A minibinder against a Chlorellaceae carbonic anhydrase

The target is a carbonic anhydrase from Chlorellaceae: MQLASLLRRTLLKLGQRRFEGTATHGFEPRASLLAAIDPNMCNGDACTSRCAPEASLQGILASNRRWAEQQVARSPQFFSKLVDTQTPEWLWIGCSDSRVPANELLGLGPGEVFVQRNVGNLATHKDMNVMSCMEYGVTILKVKHIIVCGHYGCGAVQGALTLPCKTPGLVNLWIQDIRETRDKNIESLCKLKGVDQVNKLVELNVMQQVFNVCTSPIVQQAWDAGQPLAVHGLVYALTDGILKQLTPAITSLGDFEGFSQQNELDGLKHLSLSVLAHFSFEREVLKRASMSPEAVGGAGMPVSPDTSGSAAAEPVPAP

The starting binder is: MVVDKLLDQYIFYAKTSKDPEFSEEERYYARMSAAGLIISLRFWFKRLGLDEEILEKIIRKYS

Predicted structure:
């Protein structure tokens, strides 16, 4: 916390802050790195050898100094090239899982990937955070590619298979989109057991998040404007570190229609809202009646049985 | 259809925001989620040529 304490106080006061003579106000990256290397310029804290294991904040800050020194040693302009601009071609939407870091997996450095990470690699339209990240990446930075990357053994996916919808916790509400994917694919998922079931839902979730990215107003407007933009679905295997491509590149509305049809996702088909109002009521009646077509005026289709585990997830149509 | 998915999600979060089985914090975030879905619903209603007044009636019912 020695030198880091000075830097942290300076950063916390960046607004209209006048720095009370701290070196960080006029901080020169090369001069600071040289000072951090010289034990006589450090007050002892920066010169502390790494303890094993380095779980302390001071240990992490020392590791960061060594990393920065290594970058400058390899390329003296490494940091100065980044100061004024970023022009990433990639937007990454991946899981927050600590084992799945975007830049490292892609072999890309600082400035090369614009990164969103969240529990379950969701790209849901409900979330201002992921939508703002997509807006910035697509509309302002003009990325050429969006990757949705899931991973096998995902804890969010496992939670969506086991936790009831009303289980307390913000994470539980957050993963509701995965529960909806589970429910739409319940027949194929029920044929699988254990890890195979989890990993199938991992892949289905990536497909659904690719659908969410493609159907976002941000991506739709980019394609309407003729902006080059491709969306990719990938999955990472923790067992061998390999990325597997789940989708072809989706580069247009036409590619999206093919992707939707091949994966039994909803496409661009239209329903009249008066038809929707009628179907919402009839869908609820059919779901509750469960099996008898005569009881529902001859609808004749099986009703989805799972309304108890997804109390608010199943549509309850307005009359 | 994308509109059906978005409507189902909107109704889920709008109902959750008023469900006393959820904590105040959970109801707050459900309300924010429902609000975010309205943006996409309005976009798709307009893009697909659906009657936007019907969407506004649905939103009013669950708000």
């Amino acid at each position: 916390m020695q030198l880091a304490s000075l830097l942290r106080r300076t950063l916390l006061k960046l607004g209209q802050r006048r720095f009370e003579g701290t070196a960080t106000h006029g901080f020169e990256p090369r001069a600071s790195l040289l000072a951090a290397i010289d034990p006589n310029m450090c007050n002892g804290d920066a010169c502390t050898s790494r303890c094993a294991p380095e779980a302390s904040l001071q240990g992490i800050l020392a590791s960061n100094r060594r990393w920065a020194e290594q970058q400058v040693a390899r390329s003296p302009q490494f940091f100065s090239k980044l100061v004024d601009t970023q022009t990433p071609e990639w937007l990454w939407i991946g899981c927050s899982d600590s084992r799945v870091p975007a830049n490292e997996l892609l072999g890309l450095g600082p400035g090369e990937v614009f990164v969103q990470r969240n529990v379950g690699n969701l790209a849901t339209h409900k979330d201002m955070n992921v939508m703002s990240c997509m807006e910035y990446g697509v509309t302002i930075l003009k990325v050429k590619h969006i990757i949705v990357c899931g991973h096998y053994g995902c804890g969010a996916v496992q939670g969506a298979l086991t936790l009831p919808c009303k289980t307390p916790g913000l994470v539980n509400l957050w993963i509701q989109d995965i529960r909806e994917t589970r429910d739409k694919n319940i027949e194929s998922l029920c044929k699988l057991k254990g890890v195979d079931q989890v990993n199938k839902l991992v892949e289905l979730n990536v497909m659904q998040q690719v659908f969410n990215v493609c159907t976002s107003p941000i991506v739709q407007q980019a394609w309407d404007a003729g902006q080059p933009l491709a969306v990719h679905g990938l999955v990472y295997a923790l067992t061998d570190g390999i990325l597997k491509q789940l989708t072809p590149a989706i580069t247009s509305l036409g590619d999206f229609e093919g992707f939707s049809q091949q994966n039994e996702l909803d496409g661009l088909k239209h329903l009249s809202l008066s038809v929707l109002a009628h179907f919402s009521f009839e869908r609820e009646v059919l779901k509750r009646a469960s099996m008898s077509p005569e009881a529902v005026g001859g609808a004749g289709m099986p009703v989805s049985p799972d309304t108890s585990g997804s109390a608010a997830a199943e549509p309850v149509p307005a009359p | 259809m994308v509109v059906d998915k978005l409507l189902d999600q909107y109704i889920f979060y709008a109902k959750t925001s008023k469900d006393p089985e959820f904590s105040e914090e959970e109801r707050y975030y459900a309300r924010m989620s429902a609000a975010g879905l309205i943006i996409s619903l309005r976009f798709w209603f307009k893009r697909l040529g659906l009657d936007e007044e019907i969407l506004e009636k649905i939103i009013r019912k669950y708000s």

All structures and binding effects described here are computed predictions, not laboratory measurements.

The starting binder serves as the template, the best design so far, and is changed by Y13F. What follows for predicted binding is no net effect, so the template stands. Tyr13, in the binder's first helix, lies against the target's Lys126 and Gln176 and hydrogen-bonds to Lys126 and the backbone of Leu173. Phenylalanine, in a shifted pose, gives up the bonds but keeps the packing, which suggests that the ring matters more than its hydroxyl.

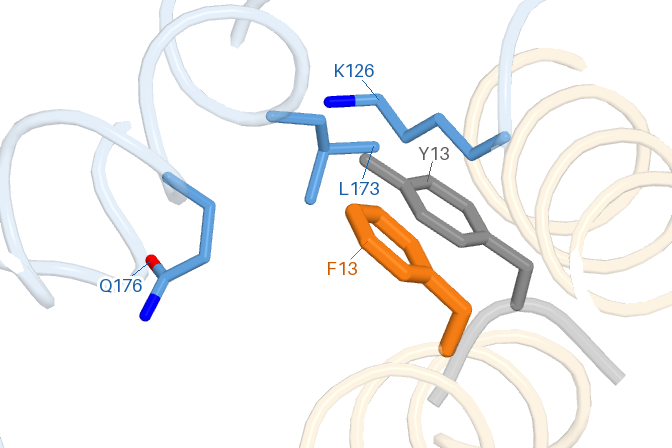
Y13F beside Lys126, Leu173 and Gln176, with the old side chain gray, the new one orange and the target's residues blue. In every panel, a dashed line is a polar contact in that particular model; the text goes by what most predictions agree on, which may be fewer bonds.

With W44H, the predicted affinity of the binder for the target falls. Trp44, in the second helix, hydrogen-bonds to the backbone of the target's Thr215 and rests against Thr215, Gln220 and Leu268. The histidine candidate cannot be placed reliably, so its contacts are unknown, but the smaller, more polar ring probably covers this surface poorly. Tryptophan stays.

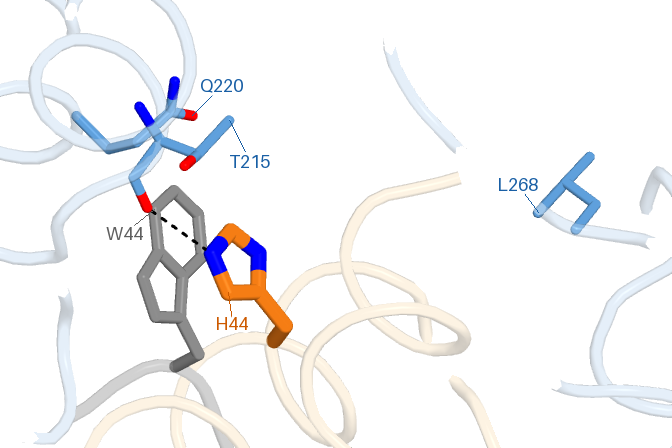
W44H with the target's Thr215, Gln220 and Leu268.

The next candidate carries F43I: modelled binding worsens greatly. The binder's Phe43 lies across Pro217, Gln220 and Gln221 of a target helix, and with isoleucine no dependable pose emerges. Both side chains are hydrophobic, so shape is the likely issue, since a flat aromatic face fits against proline rings and glutamine amides in a way that a branched chain cannot easily copy. The change is dropped.

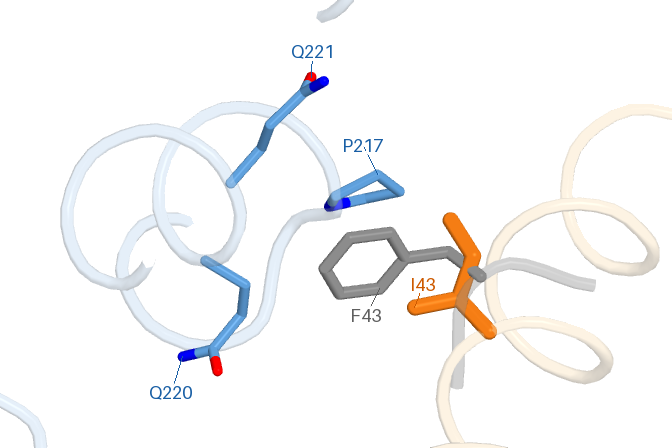
F43I with the target's Pro217, Gln220 and Gln221.

The binder is changed by V2L, and what follows is an impairment of predicted binding. Val2, in the N-terminal loop, sits against the target's Phe211 and Thr215. Leucine keeps these partners and reaches Leu271, but the binder shifts. It gains contacts with the target's Gly169, Ser274 and Val275, while its Phe12 leaves the target's Cys165 and its Tyr13 leaves Gln176. The lost aromatic packing may outweigh the gains, and valine is retained.

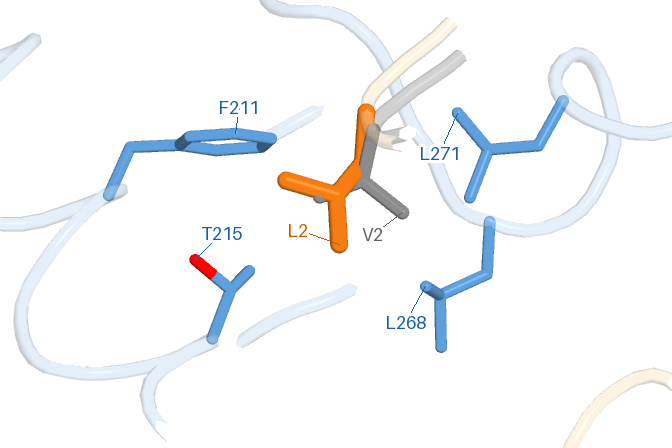
V2L with the target's Phe211, Thr215, Leu268 and Leu271, the old binder laid onto the new pose.

With I54L, computed affinity falls, and the template is kept. Neither side chain at this position in the binder's third helix holds a lasting contact with the target. The pose nevertheless moves, and the binder's Phe12 again parts from the target's Cys165. The effect seems indirect, perhaps passed on through the packing of the binder's own helices.

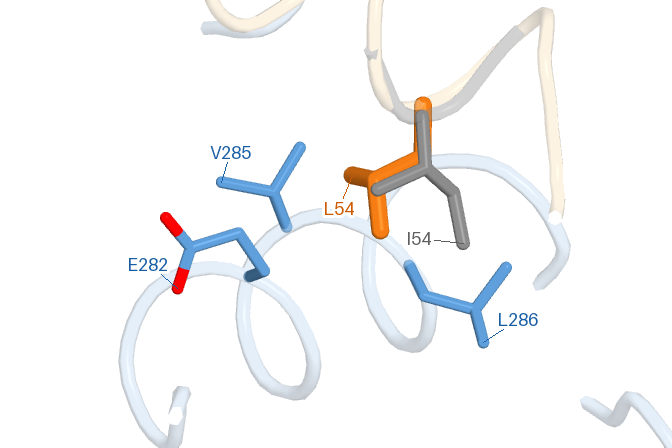
I54L with the target's Glu282, Val285 and Leu286, the old binder laid onto the new pose.

For M1Y, the prediction is that binding holds. The binder's Met1 hydrogen-bonds through its backbone to the target's Asp266, whereas tyrosine, in an altered pose, only grazes the target's Val275. That terminal bond appears dispensable, and the ring offers no evident advantage, so methionine stays.

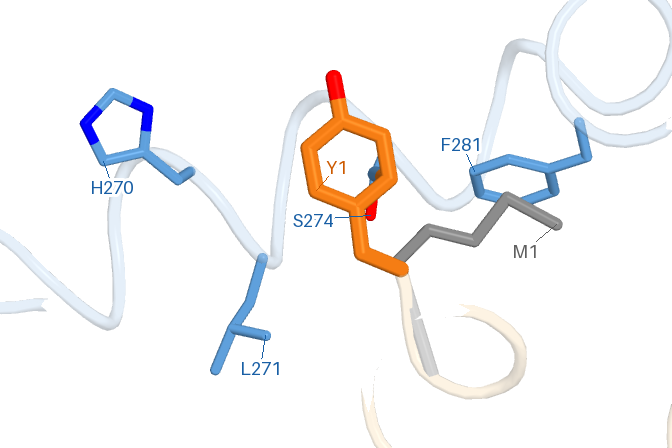
M1Y with the target's His270, Leu271, Ser274 and Phe281, the old binder laid onto the new pose.

The binder is changed by T16I, and the modelled result is impaired binding. Thr16, in the first helix, only brushes the target's Leu173, and the placement of the isoleucine candidate is uncertain. A small polar side chain has become a larger hydrophobic one, but the contacts do not explain the loss. The change is set aside.

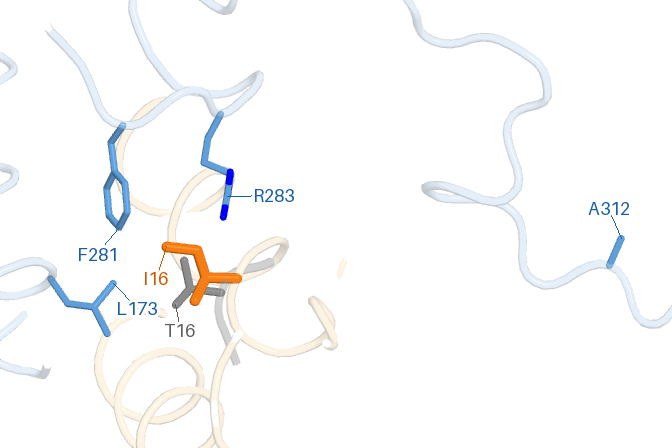
T16I with the target's Leu173, Phe281, Arg283 and Ala312.

With L6F, the predicted affinity rises. Leu6, in the first helix, rests against the target's His125. As the pose adjusts, phenylalanine keeps that contact and extends to Thr215, a target residue also met by the binder's Val2 and Trp44. The broader ring plausibly joins these patches into a more continuous packed surface. This candidate becomes the template.

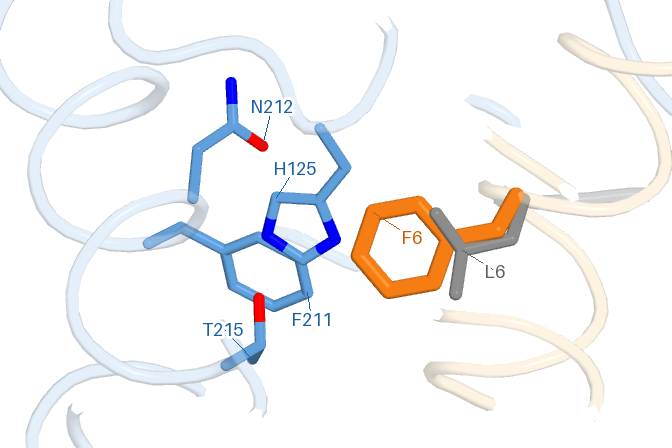
L6F with the target's His125, Phe211, Asn212 and Thr215, the old binder laid onto the new pose.

On the new template the change is I54K: computed binding worsens. The binder's Ile54 now skims the target's Val285, while lysine finds no stable partner. The pose shifts, bringing the binder's Tyr29 onto the target's Leu173, but its Phe12 loses the target's Cys165 and its Glu21 loses a salt bridge to Lys166. As with I54L, the inference is that isoleucine supports the interface from a distance, and it is kept.

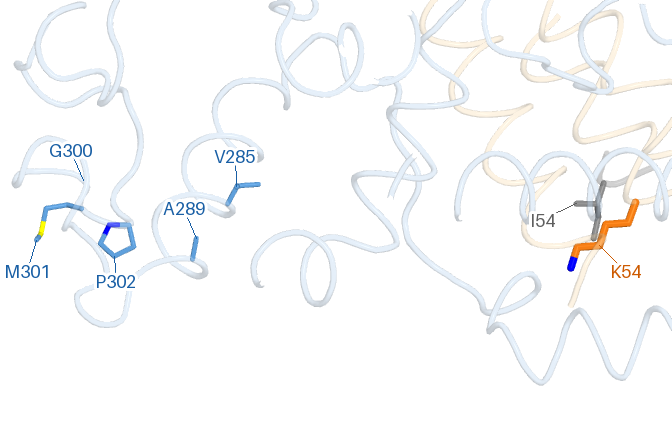
I54K with the target's Val285, Ala289, Gly300, Met301 and Pro302.

The binder is changed by Y13Q. What follows for predicted binding is impairment. In the current template, Tyr13 both hydrogen-bonds to the target's Lys126 and lies against it, whereas glutamine, in a displaced pose, scarcely reaches that lysine. Since phenylalanine is tolerated here in the starting binder, the probable cost is the loss of the aromatic surface. Tyrosine remains.

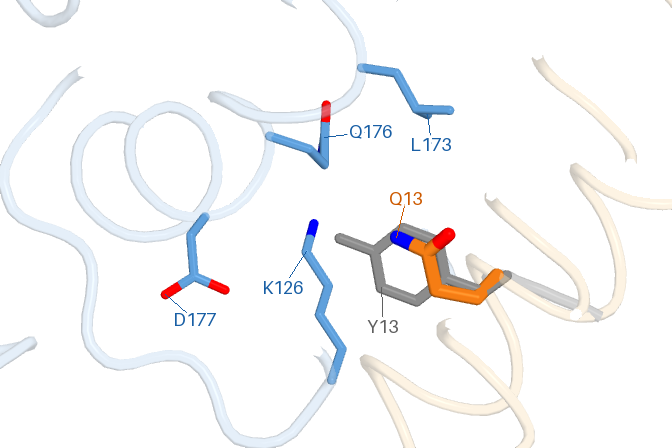
Y13Q with the target's Lys126, Leu173, Gln176 and Asp177.

With F12N, the modelled affinity falls. Phe12, in the first helix, covers the target's Cys165 and Gln176, but the small, polar asparagine keeps no regular contact. The binder moves, its Glu25 meeting the target's Gly169 and Leu170. The target's Lys166 pairs with the binder's Glu26, losing its salt bridges to Asp19 and Glu21 and its packing with Phe22. The ring seems to hold the binder in register along this target loop, and it stays.

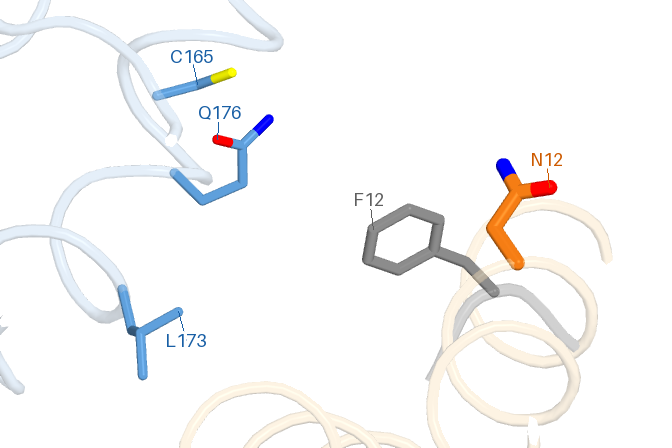
F12N with the target's Cys165, Leu173 and Gln176.

The change considered next is Q9K: predicted binding worsens sharply. Gln9, in the first helix, hydrogen-bonds to the target's Glu180. Lysine forms salt bridges with both Asp177 and Glu180, but the binder's Lys5 already serves this acidic pair and now loses Glu180. In the shifted pose the binder's Phe12 and Phe22 also leave the target's Cys165 and Lys166, although its Ser40 gains Pro217. The lysines probably compete for the same site, so the new salt bridges come at the expense of existing contacts. Glutamine is kept.

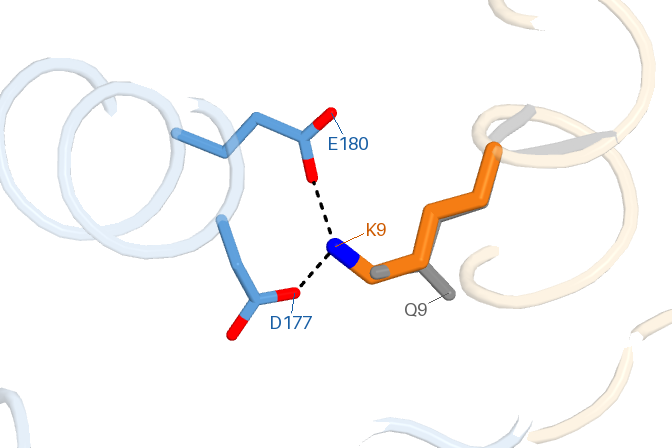
Q9K with the target's Asp177 and Glu180, the old binder laid onto the new pose.

The binder is changed by F12E, and computed binding is impaired. Glutamate fails to keep the ring's contacts with the target's Cys165 and Gln176. The target's Lys166 again trades the binder's Asp19, Glu21 and Phe22 for Glu26, and the binder's Tyr29 settles on the target's Leu173 and Trp174. A neutral and a charged replacement thus behave alike, pointing to the missing ring as the cause. The template is unchanged.

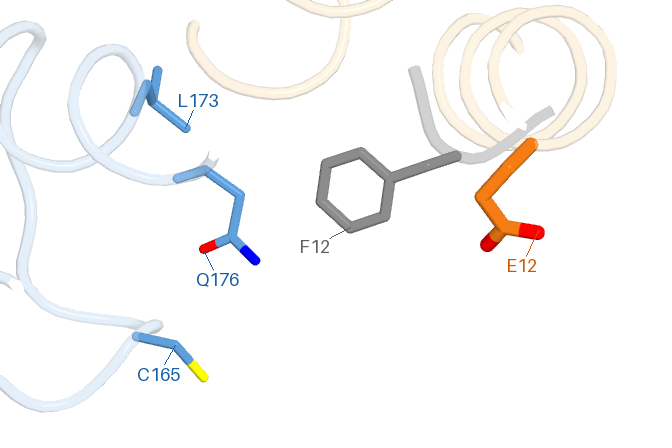
F12E with the target's Cys165, Leu173 and Gln176.

With G36N, the expected affinity rises. Gly36, in the second helix, has no side chain and makes only glancing contact with the target's His125 and Lys126. Asparagine lies against Lys126 and hydrogen-bonds to its backbone, while the binder's Gln9 gains packing against the target's Glu180. The short amide appears to fill unused space without displacing other contacts. This candidate, carrying L6F+G36N, becomes the template.

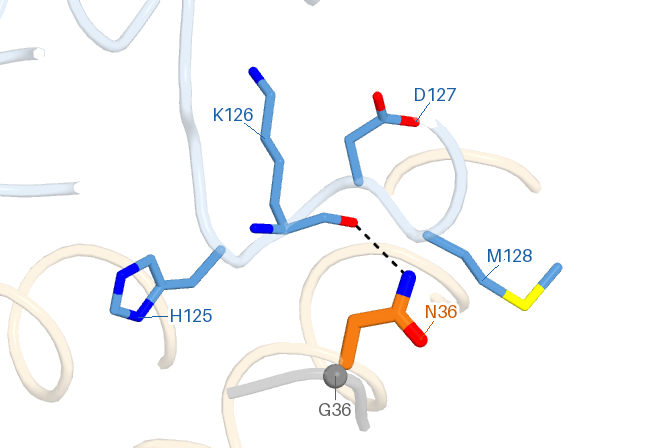
G36N with the target's His125, Lys126, Asp127 and Met128.

In the case of K57H, modelled binding holds. Lys57, in the binder's third helix, is only just within reach of the target's Glu282, and histidine makes no persistent contact. Despite the opposite charges of lysine and glutamate, there seems to be little interaction to lose. The change is not adopted.

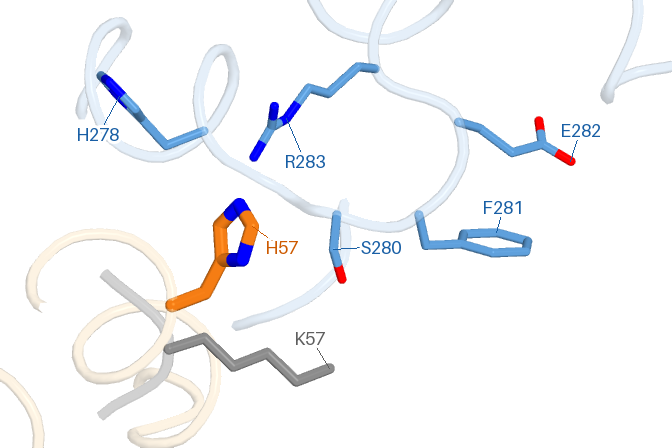
K57H with the target's His278, Ser280, Phe281, Glu282 and Arg283.

The binder is changed by D4N, with no net effect on predicted binding. Asp4, in the first helix, touches the target's Val275 and lies close to the like charge of Asp266. Asparagine removes that pairing, keeps Val275, and adds packing with the target's Leu271 and a hydrogen bond to the backbone of His270. The contacts do not explain why this brings no gain, and the template stands.

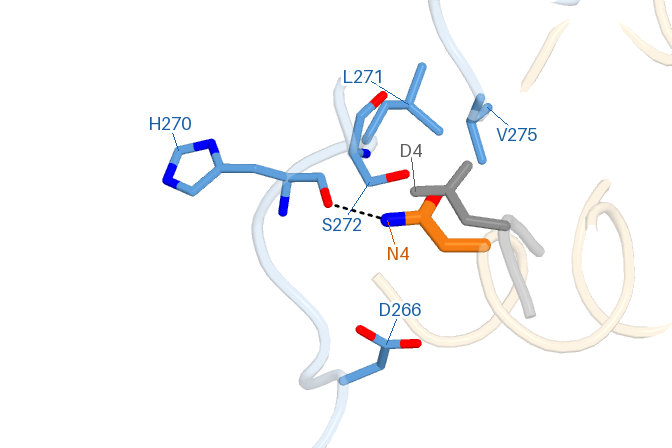
D4N with the target's Asp266, His270, Leu271, Ser272 and Val275.

The best design overall is L6F+G36N, which has a confidently modelled interface and is predicted to bind far better than the starting binder. Its sequence is: MVVDKFLDQYIFYAKTSKDPEFSEEERYYARMSAANLIISLRFWFKRLGLDEEILEKIIRKYS

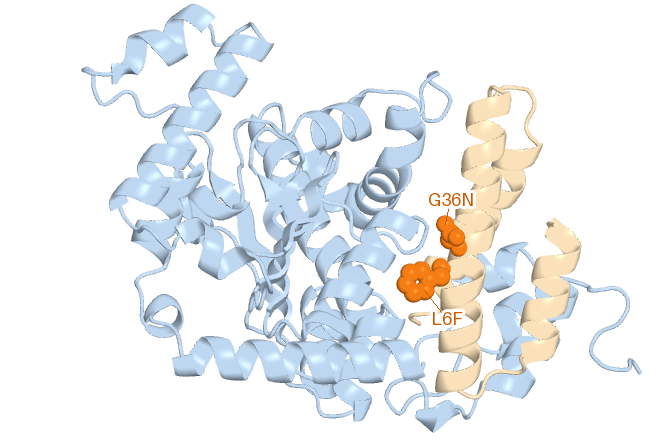
The whole final complex, with the target pale blue, the binder pale orange and the side chains changed by L6F+G36N as orange spheres.

Against this target, the predictions favor aromatic side chains spread along the binder's first and second helices. Phe6 spans the target's His125 and Thr215, Phe12 covers Cys165 and Gln176, and tyrosine or phenylalanine at position 13 lies against Lys126. The binder's Phe43 and Trp44 cover the target surface around Thr215, Pro217 and Gln220. Among polar groups, the favored design has asparagine at 36 for the backbone of the target's Lys126, lysine at 5 with a neutral glutamine at 9 for its Asp177 and Glu180, and acidic residues at 19 and 21 for its Lys166, although the roles of positions 5, 19 and 21 are inferred without changing them.

The predictions disfavor polar replacements for the rings at binder positions 12 and 13, isoleucine at 43, a smaller ring at 44 and an extra lysine at 9. They also favor keeping the binder's Val2, Thr16 and Ile54, even though the latter two hardly meet the target, while the changes tried at 1, 4 and 57 make little difference. Added contacts appear most useful around the target's His125 and Lys126, where they leave the rest of the interface largely intact.